# Shaping a nanobody against a DUF779 domain-containing protein

The target is a small DUF779 domain-containing protein. The site in question is mostly loops, together with parts of several strands and a few helical residues.

Target sequence: MKVTATESCKALIDLLKSKHGELMFHQSGGCCDGSSPMCYPLGEFKVGGQDVLIGELVGCPFYMGKAQYKLWQHTDLTIDVVDGRGASFSLEIPEGKRFIVRSEICTI

The binder is a 123-residue nanobody (VHH), starting from this sequence: EVQLVESGGGLVQPGGSLRLSCAASGFTLDTNSPIGWVRRAPGKGEELVARLSLRLGRTYYADSVKGRFTISADISKNTAYLQMNSLRVEDTAVYYCARKSVYFGGGDSGEIWGQGTLVTVSS

The predicted pose of the binder on its target:
């Protein structure tokens, strides 16, 4: 499994780092579940034995739940950004943006 | 059973104040879970109004409410609050309390929502 970011995603991550310091990402579900990657200040959430580090986006660790990793470990993820207004606790939401997952399996 | 129950909504004139409460049941608010308030106005999407990271001691407010609203929590009462001052007509919405789990595993998609409480700001 490989996780990468688009150029627009990298730019947003740089902005968020400038405002909030070090970040972390977590994908709790697969792209087909309607789940989005969530962005938090590093340390806001506990990384436990049920989390897998699958990579980094602009030096920020990206985690996935172990159960989801077992289901999706052969899928590559591309993290992109769209405009959006949302209710999630993710740090990009106040910027009028939403992180999304793109993969060839779940392109809806 | 896990619930968040909002209360304290109602009709208020512009410039008025309201205090919303969010009582948790079936689980304990703890220092590990962010809690927040989301509002939905008719014909609009959801807007995160306020967010409290108990673990980090950090708050966030939407620009539309900054300086007017204050989020807080009383862990001993298992309750979160939103103090809303200097209310405006555009603050009219259904207000939901929401919680995000600090643990990502176990299939928990992470958010627990209340049923909402209506705030109407009108002369």
């Amino acid at each position: 499994m490989k996780v990468t970011a688009t150029e627009s995603c990298k730019a947003l991550i740089d902005l968020l780092k400038s405002k909030h310091g070090e970040l972390m990402f977590h994908q709790s579900g697969g792209c087909c579940d309607g789940s989005s990657p969530m962005c938090y200040p590093l340390g806001e959430f506990k990384v436990g034995g049920q989390d897998v580090l699958i990579g980094e986006l602009v030096g920020c660790p990206f985690y996935m739940g172990k159960a989801q990793y077992k289901l999706w470990q052969h899928t590559d993820l591309t993290i992109d950004v769209v405009d959006g207004r949302g209710a999630s606790f993710s740090l990009e939401i106040p910027e009028g943006k939403r992180f999304i997952v793109r993969s060839e399996i779940c392109t809806i | 059973e896990v619930q968040l129950v909002e209360s304290g909504g109602g009709l208020v004139q512009p410039g008025g104040s309201l205090r919303l409460s969010c009582a948790a049941s079936g689980f304990t608010l703890d220092t590990n879970s962010p809690i927040g308030w989301v509002r939905r106005a008719p014909g609009k999407g959801e807007e995160l109004v306020a967010r409290l990271s108990l673990r980090l001691g950090r708050t966030y407010y939407a620009d539309s409410v900054k300086g007017r609203f204050t989020i807080s929590a009383d862990i001993s009462k298992n309750t979160a609050y939103l103090q809303m001052n200097s209310l405006r007509v555009e603050d009219t919405a259904v207000y939901y309390c929401a919680r995000k789990s600090v643990y990502f595993g176990g299939g928990d998609s992470g958010e627990i929502w209340g049923q909402g409480t209506l705030v109407t700001v009108s002369s």

Numbering runs sequentially along each chain, with no antibody scheme applied. All structures and outcomes here are computed predictions, untested by experiment. Each step makes a replacement in the template, meaning the best design so far. The first template is the starting nanobody, which cannot be placed on the target with confidence.

## Step 1: Arg55→Asp

Arg55→Asp is likely a setback. It reverses a charge in the binder's CDR2 and shortens the side chain. Neither version docks reliably, so there are no contacts to explain the result, and Arg55 stays.

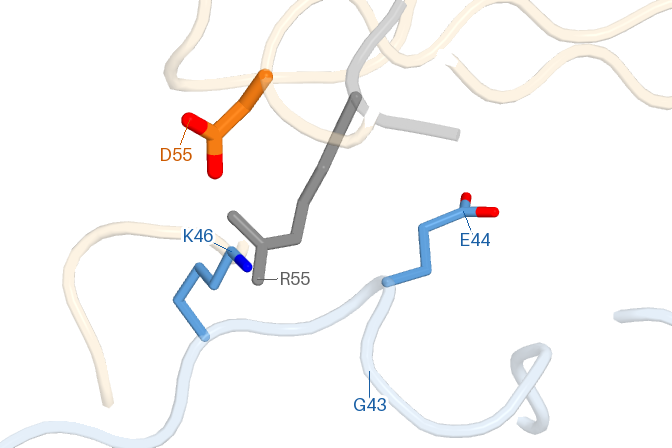
Arg55→Asp, with the old side chain in gray, the new one in orange, and target Gly43, Glu44 and Lys46 in blue. Each close-up shows one of several predicted models, with close polar atoms joined by dashes; the text goes by what most predictions agree on, which may be fewer bonds.

## Step 2: Leu56→Ser

Leu56→Ser is predicted to make the nanobody a weaker binder than the template. A small polar group replaces a hydrophobic one in CDR2. Losing nonpolar surface could matter, but with both poses uncertain that is only a guess. We keep leucine.

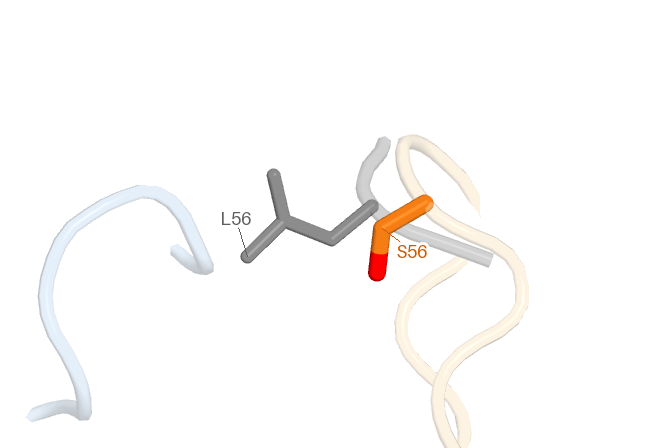
Leu56→Ser, with the old binder laid onto the new pose and no target residue close enough to draw.

## Step 3: Lys100→Val

Should Lys100→Val be adopted, the target is expected to be held about equally tightly. Trading a long, charged CDR3 side chain for a short, branched one leaves the pose unresolved, so we learn little about its surroundings. The template is unchanged.

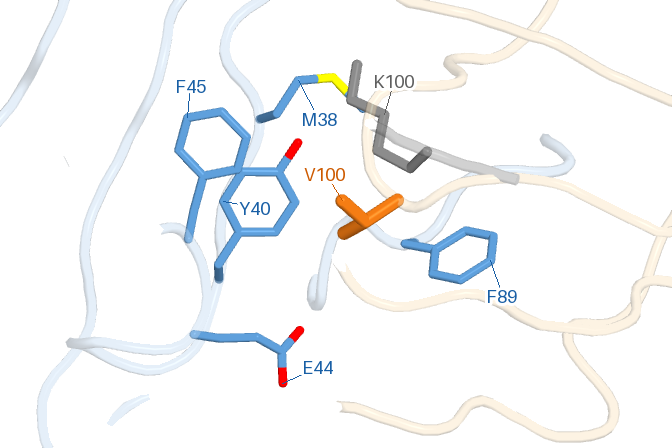
Lys100→Val with target Met38, Tyr40, Glu44, Phe45 and Phe89.

## Step 4: Leu56→Trp

Computed against the template, Leu56→Trp comes out negative for binding. Again there is no dependable interface to inspect. This CDR2 position has now fared worse with both a smaller and a much larger residue, which suggests that leucine's intermediate size suits it. Leu56 remains.

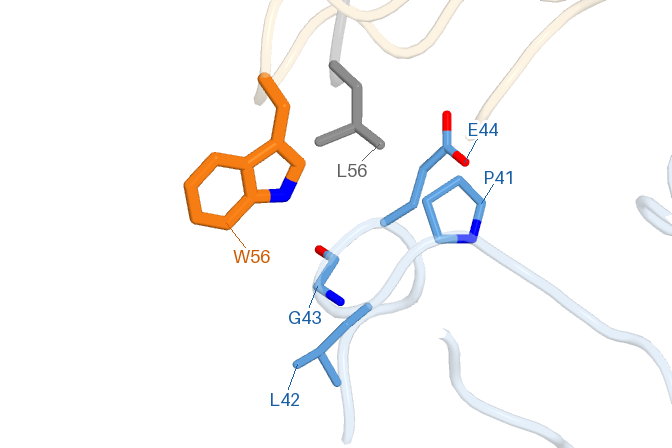
Leu56→Trp with target Pro41, Leu42, Gly43 and Glu44.

## Step 5: Phe104→Leu

With Phe104→Leu, the nanobody is predicted to bind more tightly, and a defined pose emerges. Leu104, in CDR3, nestles against target Met24, His26, Tyr40, Phe45 and Tyr63, while its backbone hydrogen-bonds to that of target Lys46.

This largely aromatic patch is a natural partner for a hydrophobic side chain. Why phenylalanine does less well is unclear, since it offers no reliable pose for comparison. The Leu104 design becomes the template.

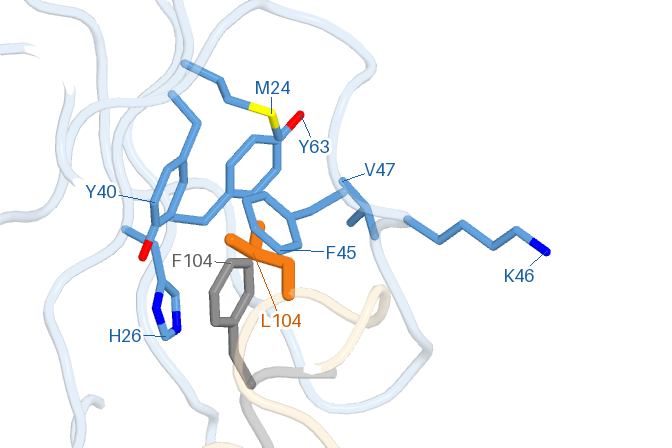
Phe104→Leu with target Met24, His26, Tyr40, Phe45, Lys46 and Tyr63.

## Step 6: Leu104→Lys

Leu104→Lys is likely a step backward. Leucine's contacts with the aromatic patch give way to an uncertain placement of the whole binder. A plausible reason is the cost of stripping water from a charged amine among mostly nonpolar neighbors. Leucine is retained.

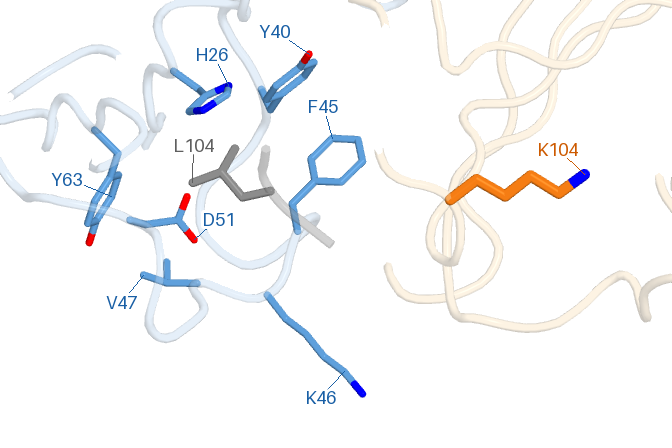
Leu104→Lys laid onto the template's pose, with target His26, Tyr40, Phe45, Asp51 and Tyr63.

## Step 7: Val102→Thr

Val102→Thr is predicted to leave the binder about as potent as the template. Both CDR3 residues make a main-chain hydrogen bond with the backbone of target Lys46. Threonine also rests against that lysine, and binder Leu104 picks up contact with target Asp51, without clear benefit.

The two side chains share a branched shape, which may be enough to preserve the backbone pairing. Val102 stays.

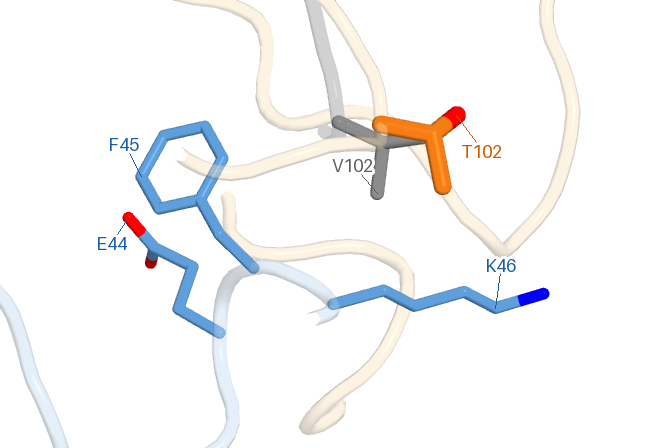
Val102→Thr with target Glu44, Phe45 and Lys46.

## Step 8: Arg58→Lys

If Arg58→Lys is adopted, the modelled grip on the target stays about the same. Arg58, in CDR2, donates a hydrogen bond to the backbone of target His20, whereas lysine finds no lasting partner. That bond apparently contributes little, or the retained positive charge is sufficient. The template keeps arginine.

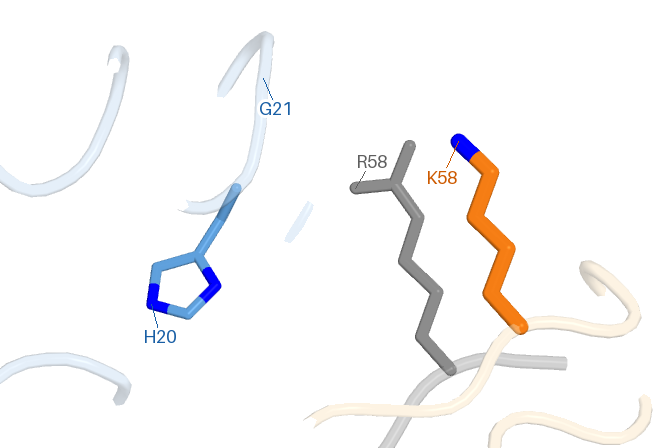
Arg58→Lys with target His20 and Gly21.

## Step 9: Tyr103→Pro

The computed effect of Tyr103→Pro on binding is negative. Tyr103, in CDR3, lies against target Lys46, and with proline the binder has no settled position. Proline removes the aromatic ring and constrains the chain between binder residues 102 and 104, both of which pair with the target backbone. Either effect could be responsible, and the replacement is dropped.

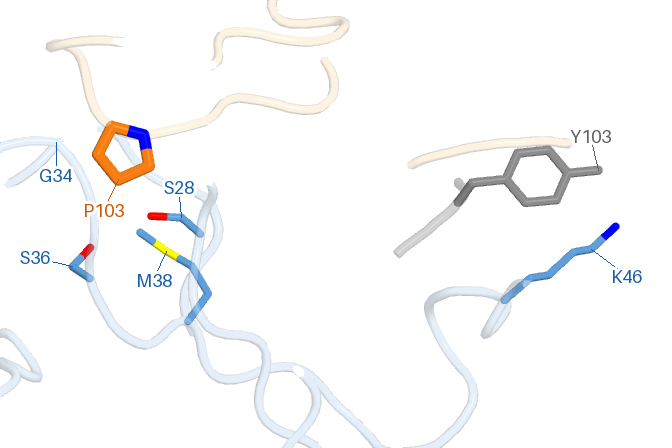
Tyr103→Pro laid onto the template's pose, with target Ser28, Gly34, Ser36, Met38 and Lys46.

## Step 10: Lys100→Arg

As for Lys100→Arg, the prediction is looser binding. In the template, this CDR3 lysine leans on target Phe45 and Phe89, presumably through its methylene chain. Arginine keeps the charge, yet the pose becomes unreliable. Its broad guanidinium group may fit poorly beside the two rings. Lysine stays.

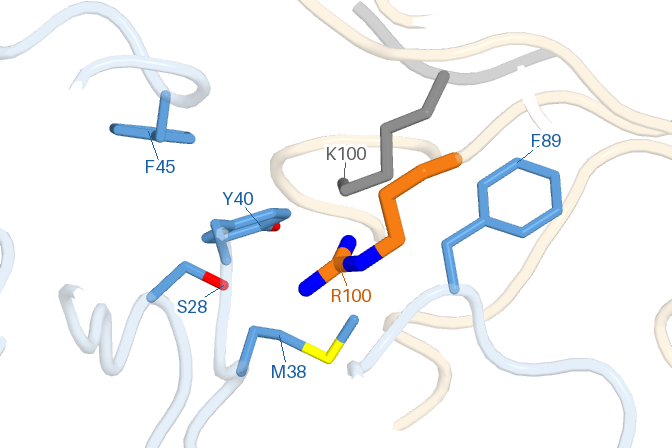
Lys100→Arg with target Ser28, Met38, Tyr40, Phe45 and Phe89.

## Step 11: Lys100→Phe

Lys100→Phe is likely a major setback. A ring might seem a good match for target Phe45 and Phe89, which the lysine touches, but no convincing pose survives.

Together with the arginine result, this suggests little room for a wide side chain. The smaller valine was neutral, though in a design that already lacked a defined pose. We keep Lys100.

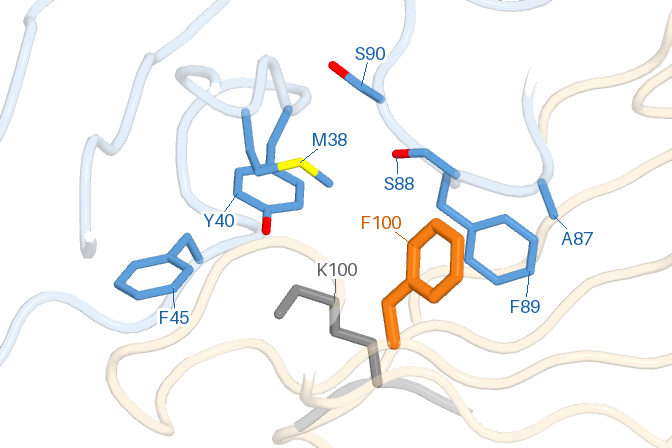
Lys100→Phe with target Met38, Tyr40, Phe45, Ala87 and Phe89.

## Step 12: Tyr103→Gly

Tyr103→Gly is expected to render the binder less potent than the template. The ring that meets target Lys46 is gone, and the docking becomes uncertain. Glycine loosens a backbone while proline stiffens it, so their shared result points toward a need for the tyrosine side chain, although both could simply distort CDR3. Tyr103 remains.

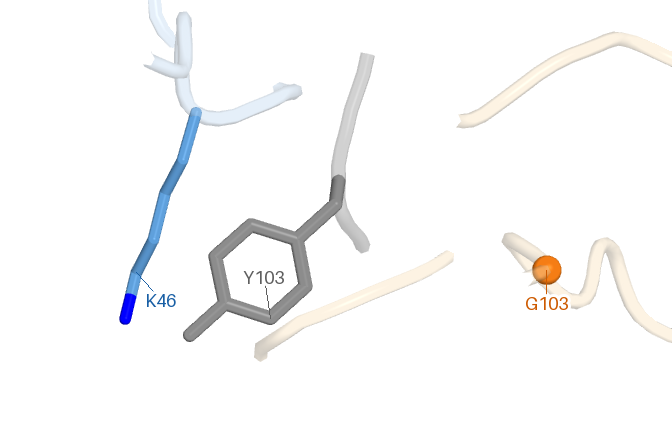
Tyr103→Gly laid onto the template's pose, with target Lys46.

## Step 13: Pro34→Leu

Should Pro34→Leu be adopted, the target is predicted to be held more tightly. This CDR1 position touches target Glu44, Phe45 and Phe89 both before and after. Elsewhere, binder Asn32 gains a hydrogen bond to target Lys46, and binder Leu104 reaches target Asp51.

Leucine may fill the space by the phenylalanines better, or releasing proline's constraint may let the loop settle. Leu34 joins Leu104 in the template.

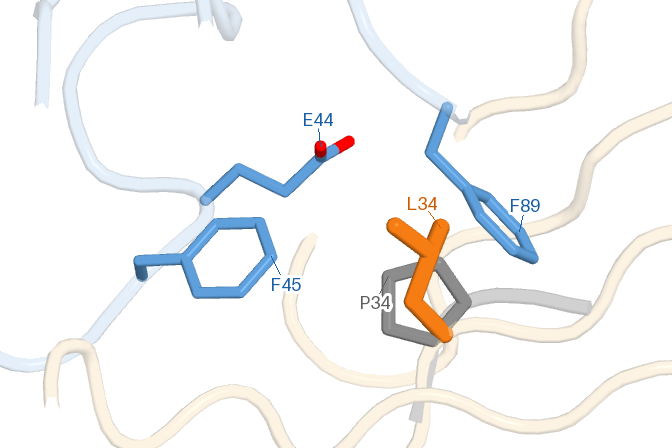
Pro34→Leu with target Glu44, Phe45 and Phe89.

## Step 14: Leu34→Phe

Against the new template, Leu34→Phe computes as unfavorable for binding. The ring meets the same three target residues. Binder Arg58 even gains a salt bridge to target Glu44, and binder Leu104 a contact with target Tyr40.

However, binder Arg51 loses its hydrogen bond to the backbone of target Phe89, and binder Ser53 and Arg55 no longer pack against target Glu44. The larger side chain seems to disturb the seating of CDR2, so Leu34 stays.

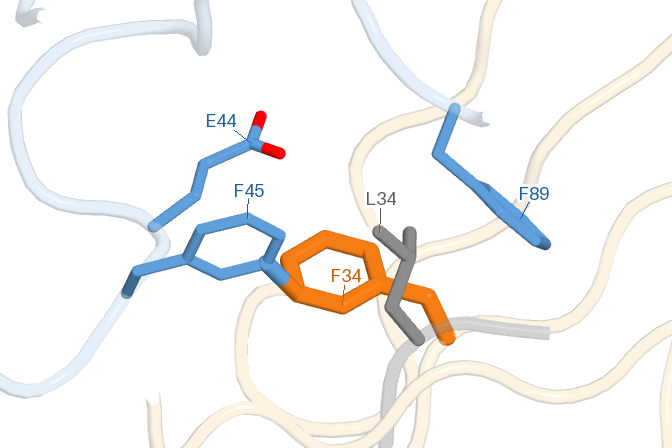
Leu34→Phe with target Glu44, Phe45 and Phe89.

## Step 15: Ser53→His

With Ser53→His, the modelled nanobody binds more loosely. Like serine, this CDR2 histidine sits against target Glu44, and it adds a hydrogen bond to that residue's backbone. Meanwhile binder Leu34 loses touch with Glu44, and binder Arg51 and Arg55 lose their hydrogen bonds to the backbones of target Phe89 and Gly43, respectively.

As in the previous step, extra bulk appears to disrupt neighboring contacts. Serine is kept.

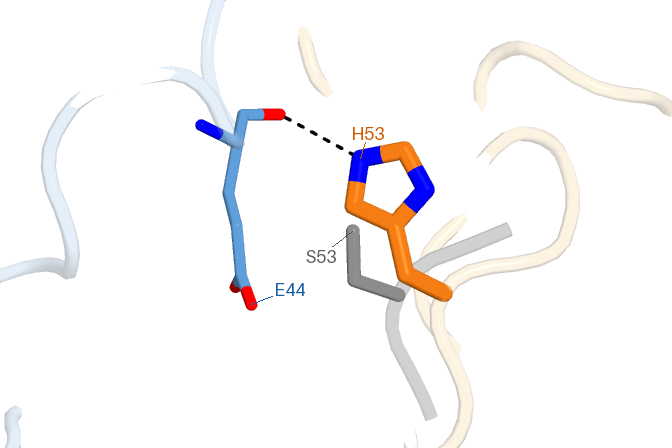
Ser53→His with target Glu44.

## Step 16: Leu104→Tyr

Leu104→Tyr is likely an improvement. This CDR3 residue keeps contact with target His26 and Phe45, exchanges target Asp51 and Tyr63 for Ser28, Gln50 and Gly65, and gives up its backbone bond to target Lys46.

The rest of the interface adjusts. Binder Leu34 trades target Phe45 for Tyr40, and binder Arg58 comes to rest on target Pro41. Binder Asn32 loses its bond to target Lys46, and binder Tyr60 its contact with target His20.

A ring with a polar tip plausibly suits this mix of aromatic and polar neighbors. The original phenylalanine lacks that tip, but it was paired with Pro34, so the hydroxyl's contribution is not isolated. Tyr104 is carried forward.

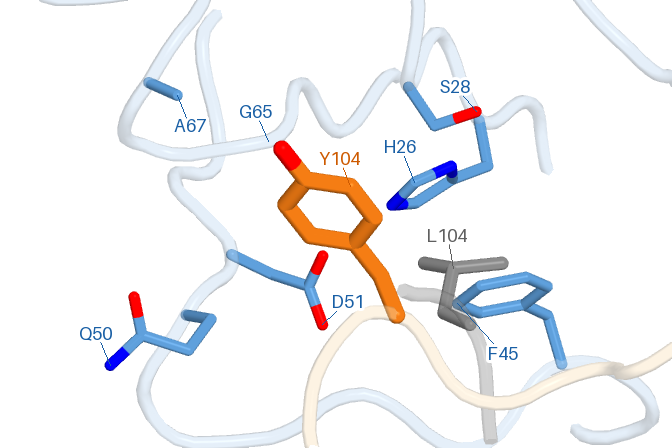
Leu104→Tyr with target His26, Ser28, Phe45, Gln50, Asp51 and Gly65.

## The resulting design: Pro34→Leu + Phe104→Tyr

The best design overall has this sequence: EVQLVESGGGLVQPGGSLRLSCAASGFTLDTNSLIGWVRRAPGKGEELVARLSLRLGRTYYADSVKGRFTISADISKNTAYLQMNSLRVEDTAVYYCARKSVYYGGGDSGEIWGQGTLVTVSS

With two replacements, it is predicted to bind far better than the starting nanobody, and its modelled interface is well defined.

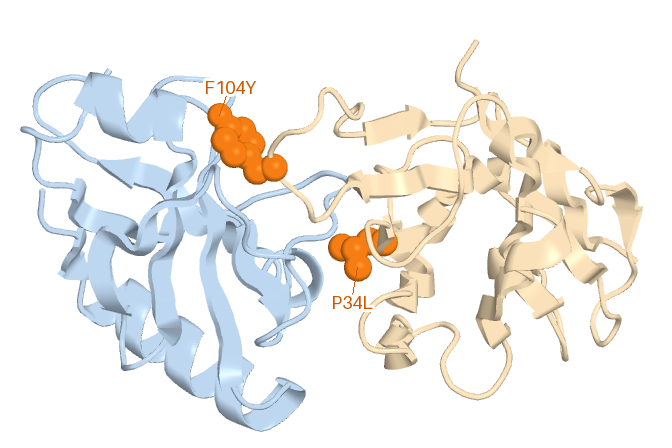
The whole complex, with the target in pale blue, the binder in pale orange, and the side chains from Pro34→Leu + Phe104→Tyr as orange spheres.

## What this target wants from a binder

The predictions favor an interface built around target Glu44, Phe45, Lys46 and Phe89. In the binder's CDR3, position 104 does best with tyrosine, followed by leucine, against target His26 and Phe45. Binder Tyr103 supplies a ring beside target Lys46, while position 102 pairs with that lysine's backbone and accepts valine or threonine. At binder position 100, slender lysine is favored over arginine or phenylalanine next to target Phe89.

In CDR1, the preference is for a medium-sized aliphatic residue, Leu34, touching target Tyr40, Glu44 and Phe89. In CDR2, small Ser53 hydrogen-bonds to target Glu44, Arg55 lies along target Glu44 and Lys46, and Leu56 covers target Pro41, Gly43 and Glu44. Binder position 58 tolerates arginine or lysine.

Binder Arg51 forms a salt bridge with target Glu44 and bonds to the backbone of target Phe89, while framework Val38, Glu46 and Trp113 surround target Ala87. These positions were never varied, so their importance is inferred from contacts alone.

The predictions disfavor lysine at binder position 104, aspartate at 55, proline or glycine at 103, serine or tryptophan at 56, and bulkier side chains than Leu34, Ser53 and especially Lys100. They also favor judging each replacement across the whole interface, because a newly gained bond can come with costlier losses next door.